The target is a cupin type-2 domain-containing protein.

Target sequence: MSLVKVVKPEGEREVRRGVLGGAEISQATAGARNIYMGVFRVPAGAQSRPHYHEGCESAVYILSGSLEVRWGDALEHVVRLEPRDLVYVPPRETHVLANLSDTEPAEYVVARDSPHEDSVEVPWAVGGPGAQRP

Starting binder sequence: QEVYSEEEEAIKARIRPYFYDLNYRRFKGLGPDPAAVAEIERLAKKSEKVARKYERILAEILANQ

Co-folded model of the target and the binder:
């Protein structure tokens, strides 16, 4: 039976990248077959870990706050993002979103052409002298 | 864009996590980890083409500290 589903925010959880996630539309929450949409919040002073999305495109819409997106093999490309900005992220493009504020959270929406969140965190350098995470 | 061999792509894949660490430390206001810089340089020496790709990027990161 095909139904309209309303997903109400029921709180937030850390989605393993210094990013909090709330309400989402996915196969798991709504029986979505082809699309994903999630609402995310980056706490003040936080950033996502470097990650990419294996088989889907992403469209990002900035709701509030200020963010910096970095991408590229060495995260050498950088753009500041403000509310109402849109970002296209192709599959397998490693990127980081960082909150530029020490005092205010930033929020954004992501839509994808996959019914799953589908994030892949890339290895962070470990094992050398001084290779520590705070 | 540049075309890299399978071996060169493997070298780049080994280098990238160290750049991610340098970026994270920069975001946190910390200086670059000397061990990460050394490992990037060591791995890049395996290919002149890979070294050229990362040399400018690494220099920019270090100069901004």
């Amino acid at each position: 039976m095909s139904l309209v589903k309303v997903v109400k925010p029921e709180g937030e959880r850390e989605v393993r990248r210094g990013v909090l996630g709330g309400a989402e539309i996915s196969q798991a929450t709504a029986g979505a077959r082809n699309i994903y949409m999630g609402v995310f919040r980056v706490p003040a002073g936080a950033q996502s870990r470097p990650h990419y999305h294996e088989g889907c495109e992403s469209a990002v819409y900035i709701l509030s706050g200020s963010l910096e997106v970095r991408w590229g093999d060495a995260l050498e490309h950088v753009v500041r993002l403000e509310p109402r900005d849109l970002v296209y992220v192709p599959p397998r493009e490693t990127h980081v979103l960082a909150n530029l504020s020490d005092t205010e959270p930033a929020e954004y929406v992501v839509a994808r052409d996959s019914p799953h969140e589908d994030s892949v965190e890339v290895p962070w350098a470990v094992g050398g002298p001084g290779a520590q995470r705070p | 864009q540049e075309v890299y061999s399978e071996e060169e792509e493997a070298i780049k894949a080994r280098i990238r996590p160290y750049f991610y660490d340098l970026n994270y430390r920069r975001f946190k206001g910390l200086g670059p980890d000397p061990a990460a810089v050394a490992e990037i340089e060591r791995l890049a020496k395996k290919s002149e083409k890979v070294a050229r790709k990362y040399e400018r990027i690494l220099a920019e990161i270090l100069a901004n500290q």

All structures and outcomes here are computed predictions, and none has been confirmed by experiment.

## Round 1

If the starting design, our first baseline, acquires P to A at position 17 and F to Y at position 27, which way does predicted binding move? Downward, most likely. In the binder's first helix, P17 rests against target P123, W124 and A125, and F27 against G45, A46, Q47 and A98. The variant has no reliable placement, and neither mutation can be blamed alone.

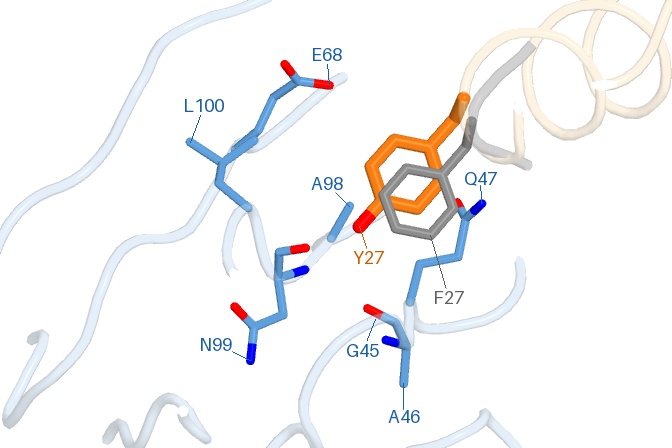
F to Y at position 27, overlaid on the earlier pose near target G45, Q47 and A98, with the old side chain gray, the new one orange and target residues blue. Each close-up shows one of several predicted models, with close polar atoms joined by dashes; some don't hold up in repeat predictions, and the text doesn't count them.

## Round 2

Would F to Q at position 27 with L to V at position 30 bind more weakly or more strongly? More weakly, the prediction says. Binder L30, in a loop, has no lasting target contact, so losing the aromatic ring at 27 is the likelier cause, though the variant's uncertain position leaves this unconfirmed.

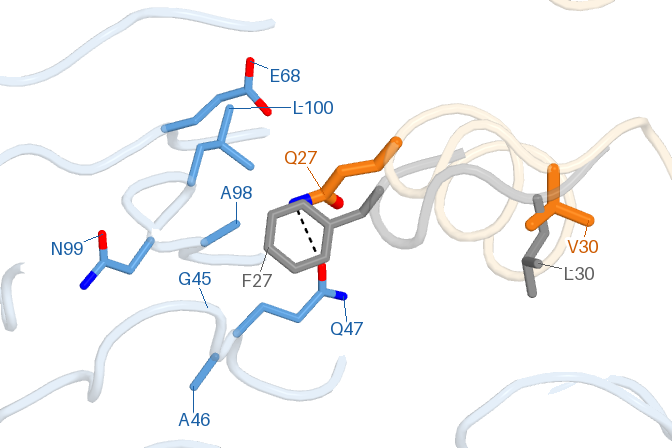
F to Q at position 27 and L to V at position 30, with target G45, Q47 and A98.

## Round 3

What is your verdict on K to Y at position 12 with R to K at position 26: help, hindrance or neither? A predicted hindrance. Binder K12 forms a salt bridge with target D73, which tyrosine cannot do, while lysine at 26 keeps a positive charge near target R70. With no dependable complex, their effects cannot be separated.

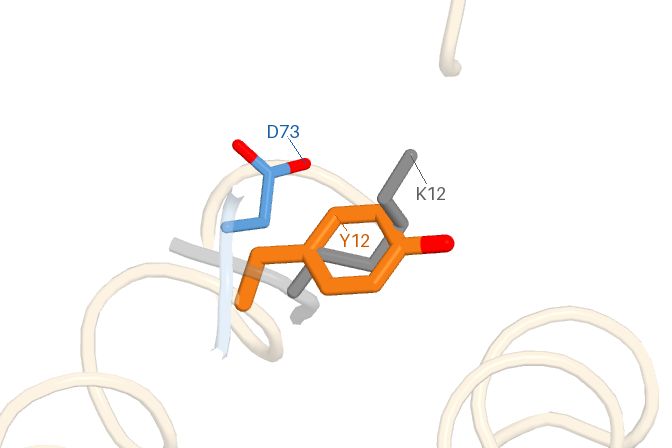
K to Y at position 12, beside target D73.

## Round 4

Suppose the baseline takes N to T at position 23 and I to F at position 61: where does binding go? Down, by prediction. Binder N23 lies against target L75, whereas I61, in the third helix, has no persistent target contact. Branched threonine may suit the helix poorly, but the variant docks too uncertainly to tell.

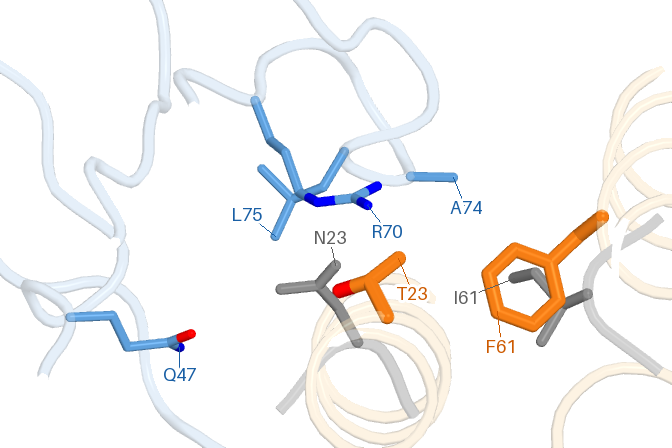
N to T at position 23 and I to F at position 61, with target A74 and L75.

## Round 5

Is D to L at position 33 a weaker binder or a stronger one? Weaker, as modelled. The binder's loop residue D33 only grazes target P129 and G130, and the leucine variant finds no convincing placement. Such faint contacts do not explain the decline.

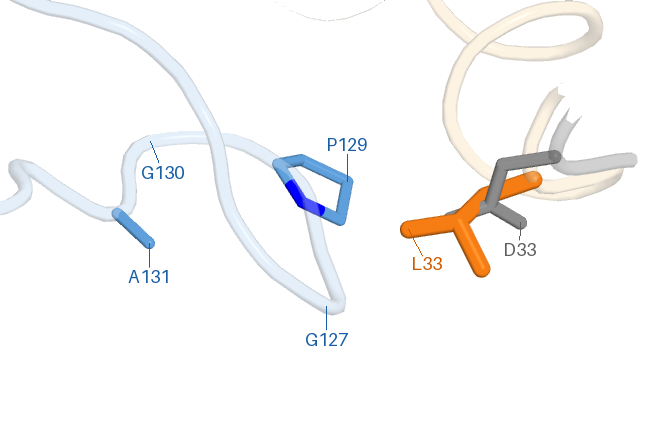
D to L at position 33, near target P129 and G130.

## Round 6

Do N to Q at position 23 and R to H at position 25 help, hinder or do neither? They help greatly in the prediction, and this becomes the baseline. Where N23 simply touched target L75, the longer Q23 hydrogen-bonds to its backbone. H25 brushes target Q132, where R25 had no regular partner. Binder F27 also gains target R70 and N99, while Y20 loses T94. The new hydrogen bond is a plausible cause, but the two mutations share the credit.

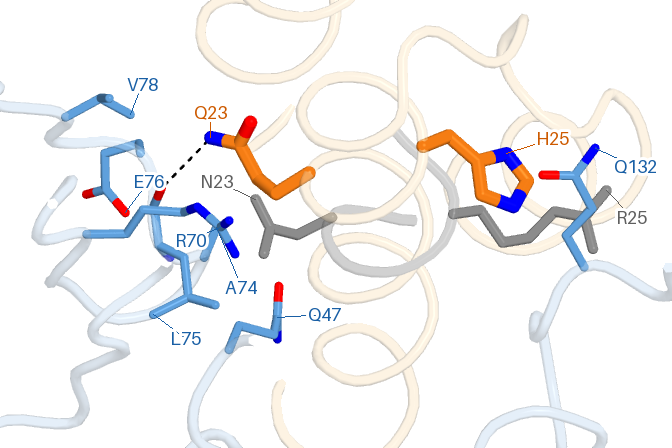
N to Q at position 23 and R to H at position 25, with target L75 and Q132.

## Round 7

If this new baseline acquires D to L at position 33, which way does binding move? Sharply downward, by prediction. A faint touch on target G130 gives way to one on R133. Binder Q23 gains a hydrogen bond to the backbone of target A74, but F27 loses G45 and N99. With leucine unfavorable on both backgrounds, aspartate may help shape the binder's loop.

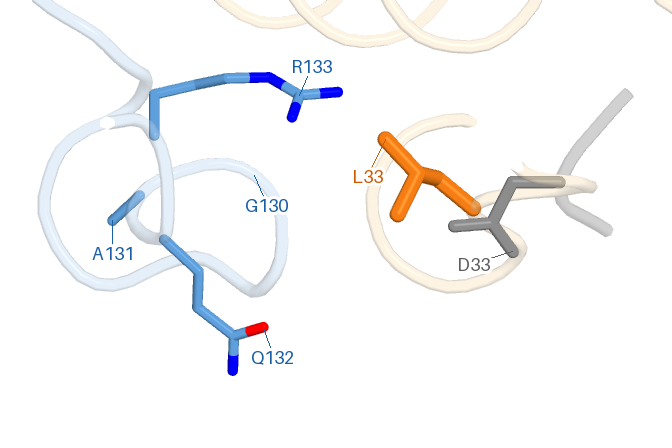
D to L at position 33, near target G130 and R133.

## Round 8

Would R to Y at position 16 bind more weakly or more strongly? Much more weakly, as computed. Binder R16 forms a salt bridge with target D73. Tyrosine touches D73, P50, L75, T94 and V122, but carries no charge, and the binder shifts. Although binder K12 now pairs with D73, Y54 loses its hydrogen bond there, and Y20 and Y24 lose target V122 and W124 respectively. Broader contact apparently cannot replace a well-placed charge.

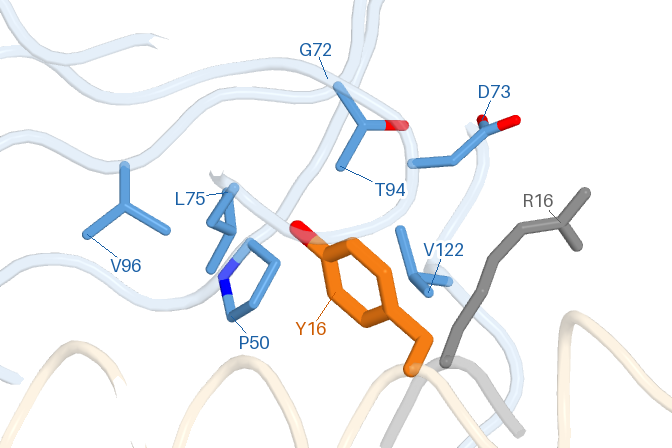
R to Y at position 16, among target P50, D73, L75 and V122.

## Round 9

How do you judge D to Y at position 21 with I to S at position 57? A large predicted hindrance. Binder D21 hydrogen-bonds to target W124, whereas Y21 only leans on V126. In the third helix, I57 rests on target E76, and the small S57 merely skims it and A74. Either loss could matter, and new hydrogen bonds elsewhere, from binder P17 and Q23, seem not to compensate.

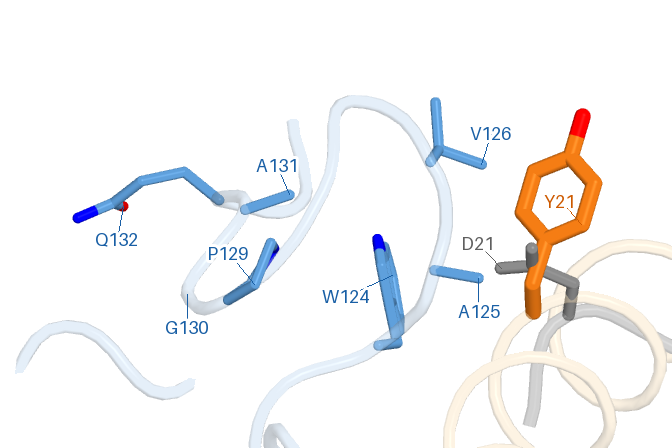
D to Y at position 21, near target W124 and V126.

## Round 10

Give the baseline F to L at position 19 and H to R at position 25: where does binding head? Far downward, the prediction says. Binder F19 covers target A74, and H25 just reaches Q132. The smaller leucine may cover A74 poorly, but the variant has no trustworthy placement, and the return to arginine could also contribute.

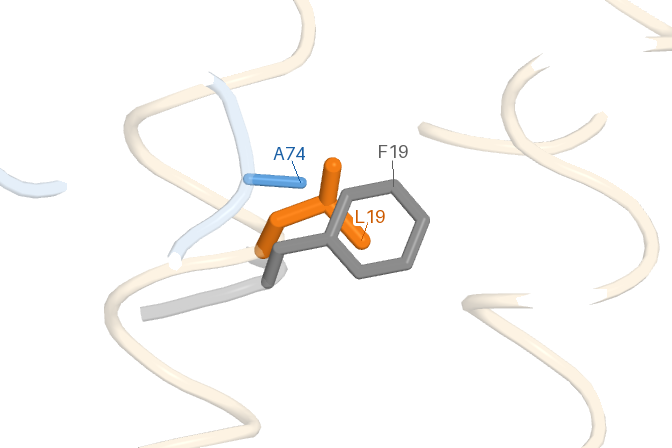
F to L at position 19, beside target A74.

## Round 11

Does R to Q at position 26 weaken binding or strengthen it? It weakens predicted binding greatly. Binder R26 sits near the like-charged target R70, but also forms a salt bridge with E68. Glutamine loses that bridge and hardly reaches R70. Binder Q23 also loses its hydrogen bond to target L75, and F27 loses R70 and N99. The attraction to E68 seems to outweigh the repulsion.

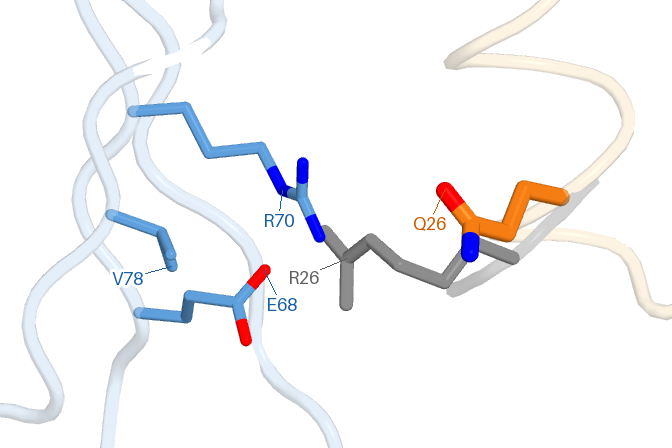
R to Q at position 26, with target E68, R70 and V78.

## Round 12

Are Y to E at position 20 and R to K at position 26 a help, a hindrance or neither? A severe hindrance, as modelled, with no credible docking. Binder Y20 nestles among target P50, L75, V122 and W124, a nonpolar patch that should suit a charged glutamate badly. Lysine may also reach target E68 less well than arginine, so the cause stays unresolved.

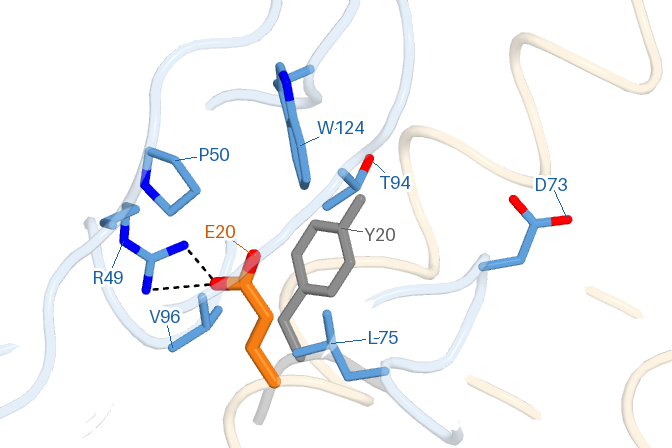
Y to E at position 20, near target P50, L75 and W124.

## Round 13

If the baseline acquires Y to W at position 18 and L to F at position 30, which way does binding move? Probably nowhere: the prediction stays flat, and the baseline is kept. Binder Y18 lies against target P129, and W18 against A125 instead, suggesting that this target loop accommodates either ring. Neither residue at binder position 30 holds a target contact.

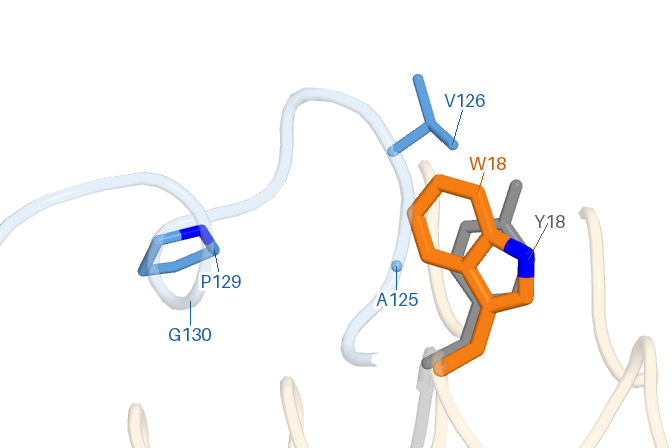
Y to W at position 18, near target A125 and P129.

## Round 14

Would Y to N at position 54 bind more weakly or more strongly? Far more weakly, by prediction. From the binder's third helix, Y54 hydrogen-bonds to target D73. Asparagine is probably too short to do the same, and may support the helix bundle less well, though the variant's placement is too uncertain to check.

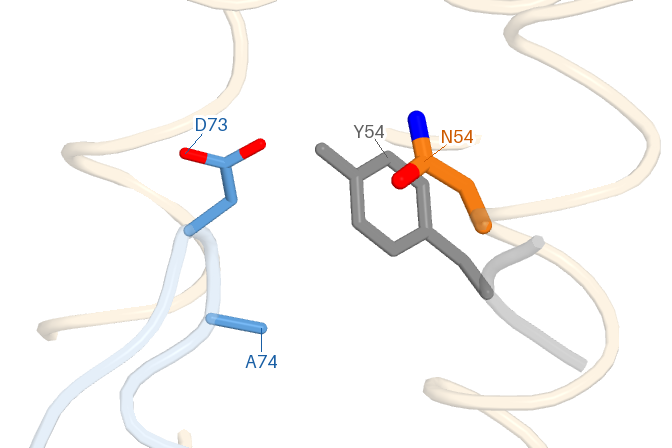
Y to N at position 54, with target D73 and A74.

## Round 15

What is your call on Y to V at position 18? A major predicted hindrance. Binder Y18 meets target P129, and the valine variant settles into no reliable complex. Since tryptophan appears tolerated here, the position probably needs a large ring, which the short, branched valine cannot imitate.

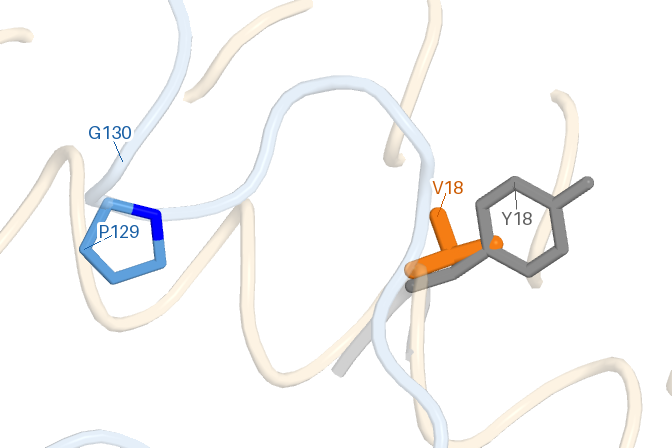
Y to V at position 18, near target P129 and G130.

## Round 16

Suppose the baseline takes F to Y at position 27 alone: where does binding go? Upward, the prediction says, and the mutation is carried forward. The ring keeps target Q47, R70, A98 and N99, gives up G45, and adds hydrogen bonds to the backbone of A46 and N99, presumably through its hydroxyl. Binder R26 also gains target V78. This casts suspicion on the loss of P17 in round 1, although the background differs.

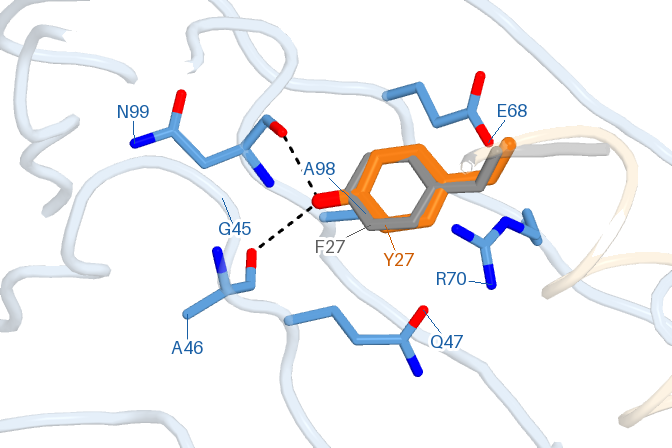
F to Y at position 27, among target A46, Q47, R70, A98 and N99.

## Round 17

Is D to E at position 21 weaker or stronger than this baseline? Weaker, as computed. Binder D21 now only brushes target W124, V126 and G128, and E21 brushes W124 alone. The charge is unchanged, so the extra length may fit poorly, but these light contacts explain little.

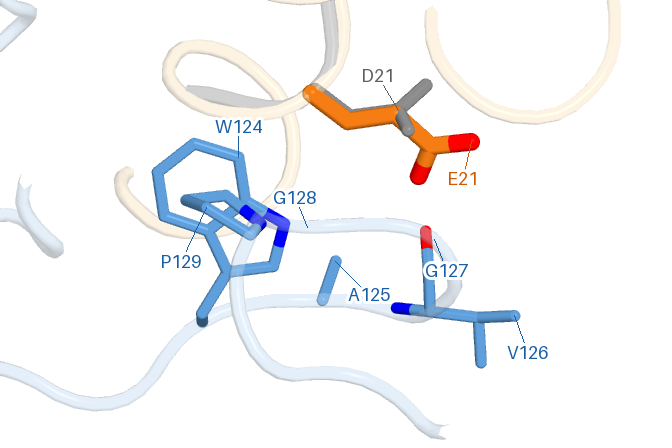
D to E at position 21, near target W124, V126 and G128.

## Round 18

Does Y to H at position 20 help, hinder or do neither? It hinders heavily in the prediction. Histidine keeps tyrosine's contacts with target P50, L75, V122 and W124, and even adds a hydrogen bond to the backbone of D73. The contacts alone do not explain the drop, but a smaller, more polar ring may fill this nonpolar patch less well.

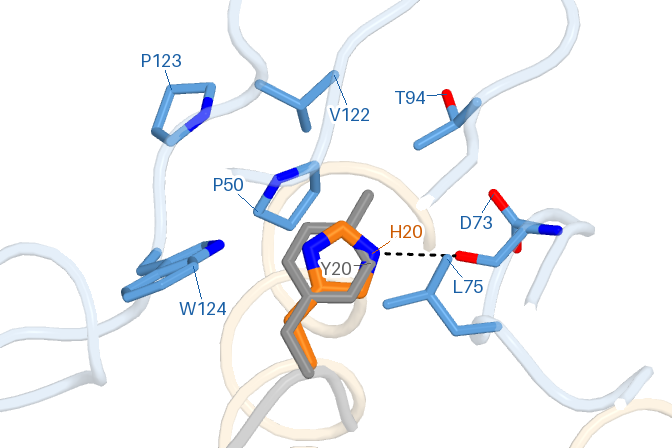
Y to H at position 20, among target P50, D73, L75, V122 and W124.

## What this target wants

The best design comes from round 16 and carries Q23, H25 and Y27. It is predicted to bind far better than the start, with a confidently modelled interface.

Final binder sequence: QEVYSEEEEAIKARIRPYFYDLQYHRYKGLGPDPAAVAEIERLAKKSEKVARKYERILAEILANQ

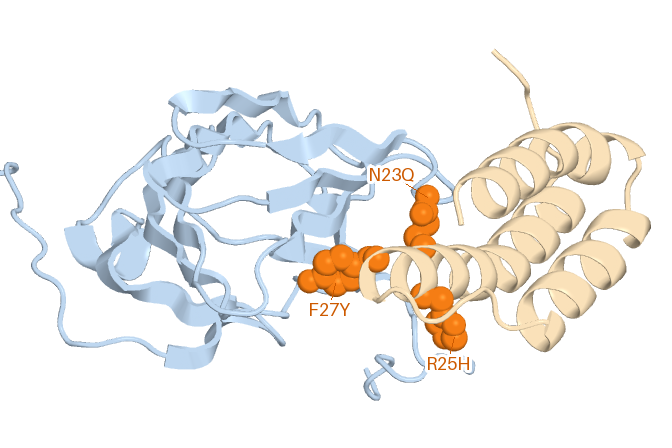
The final complex, with the target pale blue, the binder pale orange and side chains that differ from the start as orange spheres.

The predictions favor an interface carried by the binder's first helix. They prefer tyrosine at 20 against target P50, L75, V122 and W124, and tyrosine at 27, where ring contact combines with hydrogen bonds to the backbone of target A46 and N99. Glutamine at 23, introduced together with histidine at 25, reaches the backbone of target L75. Arginines at 16 and 26 pair with target D73 and E68, and the third helix adds Y54 to hold D73. Position 18 appears to need a large aromatic side chain.

The same predictions argue against neutralizing those arginines, shrinking the rings at 18, 20 or 54, and replacing the aspartates at 21 and 33 with larger residues. Binder P17, F19 and I57 also meet the target and seem worth keeping, though each is changed only alongside another mutation.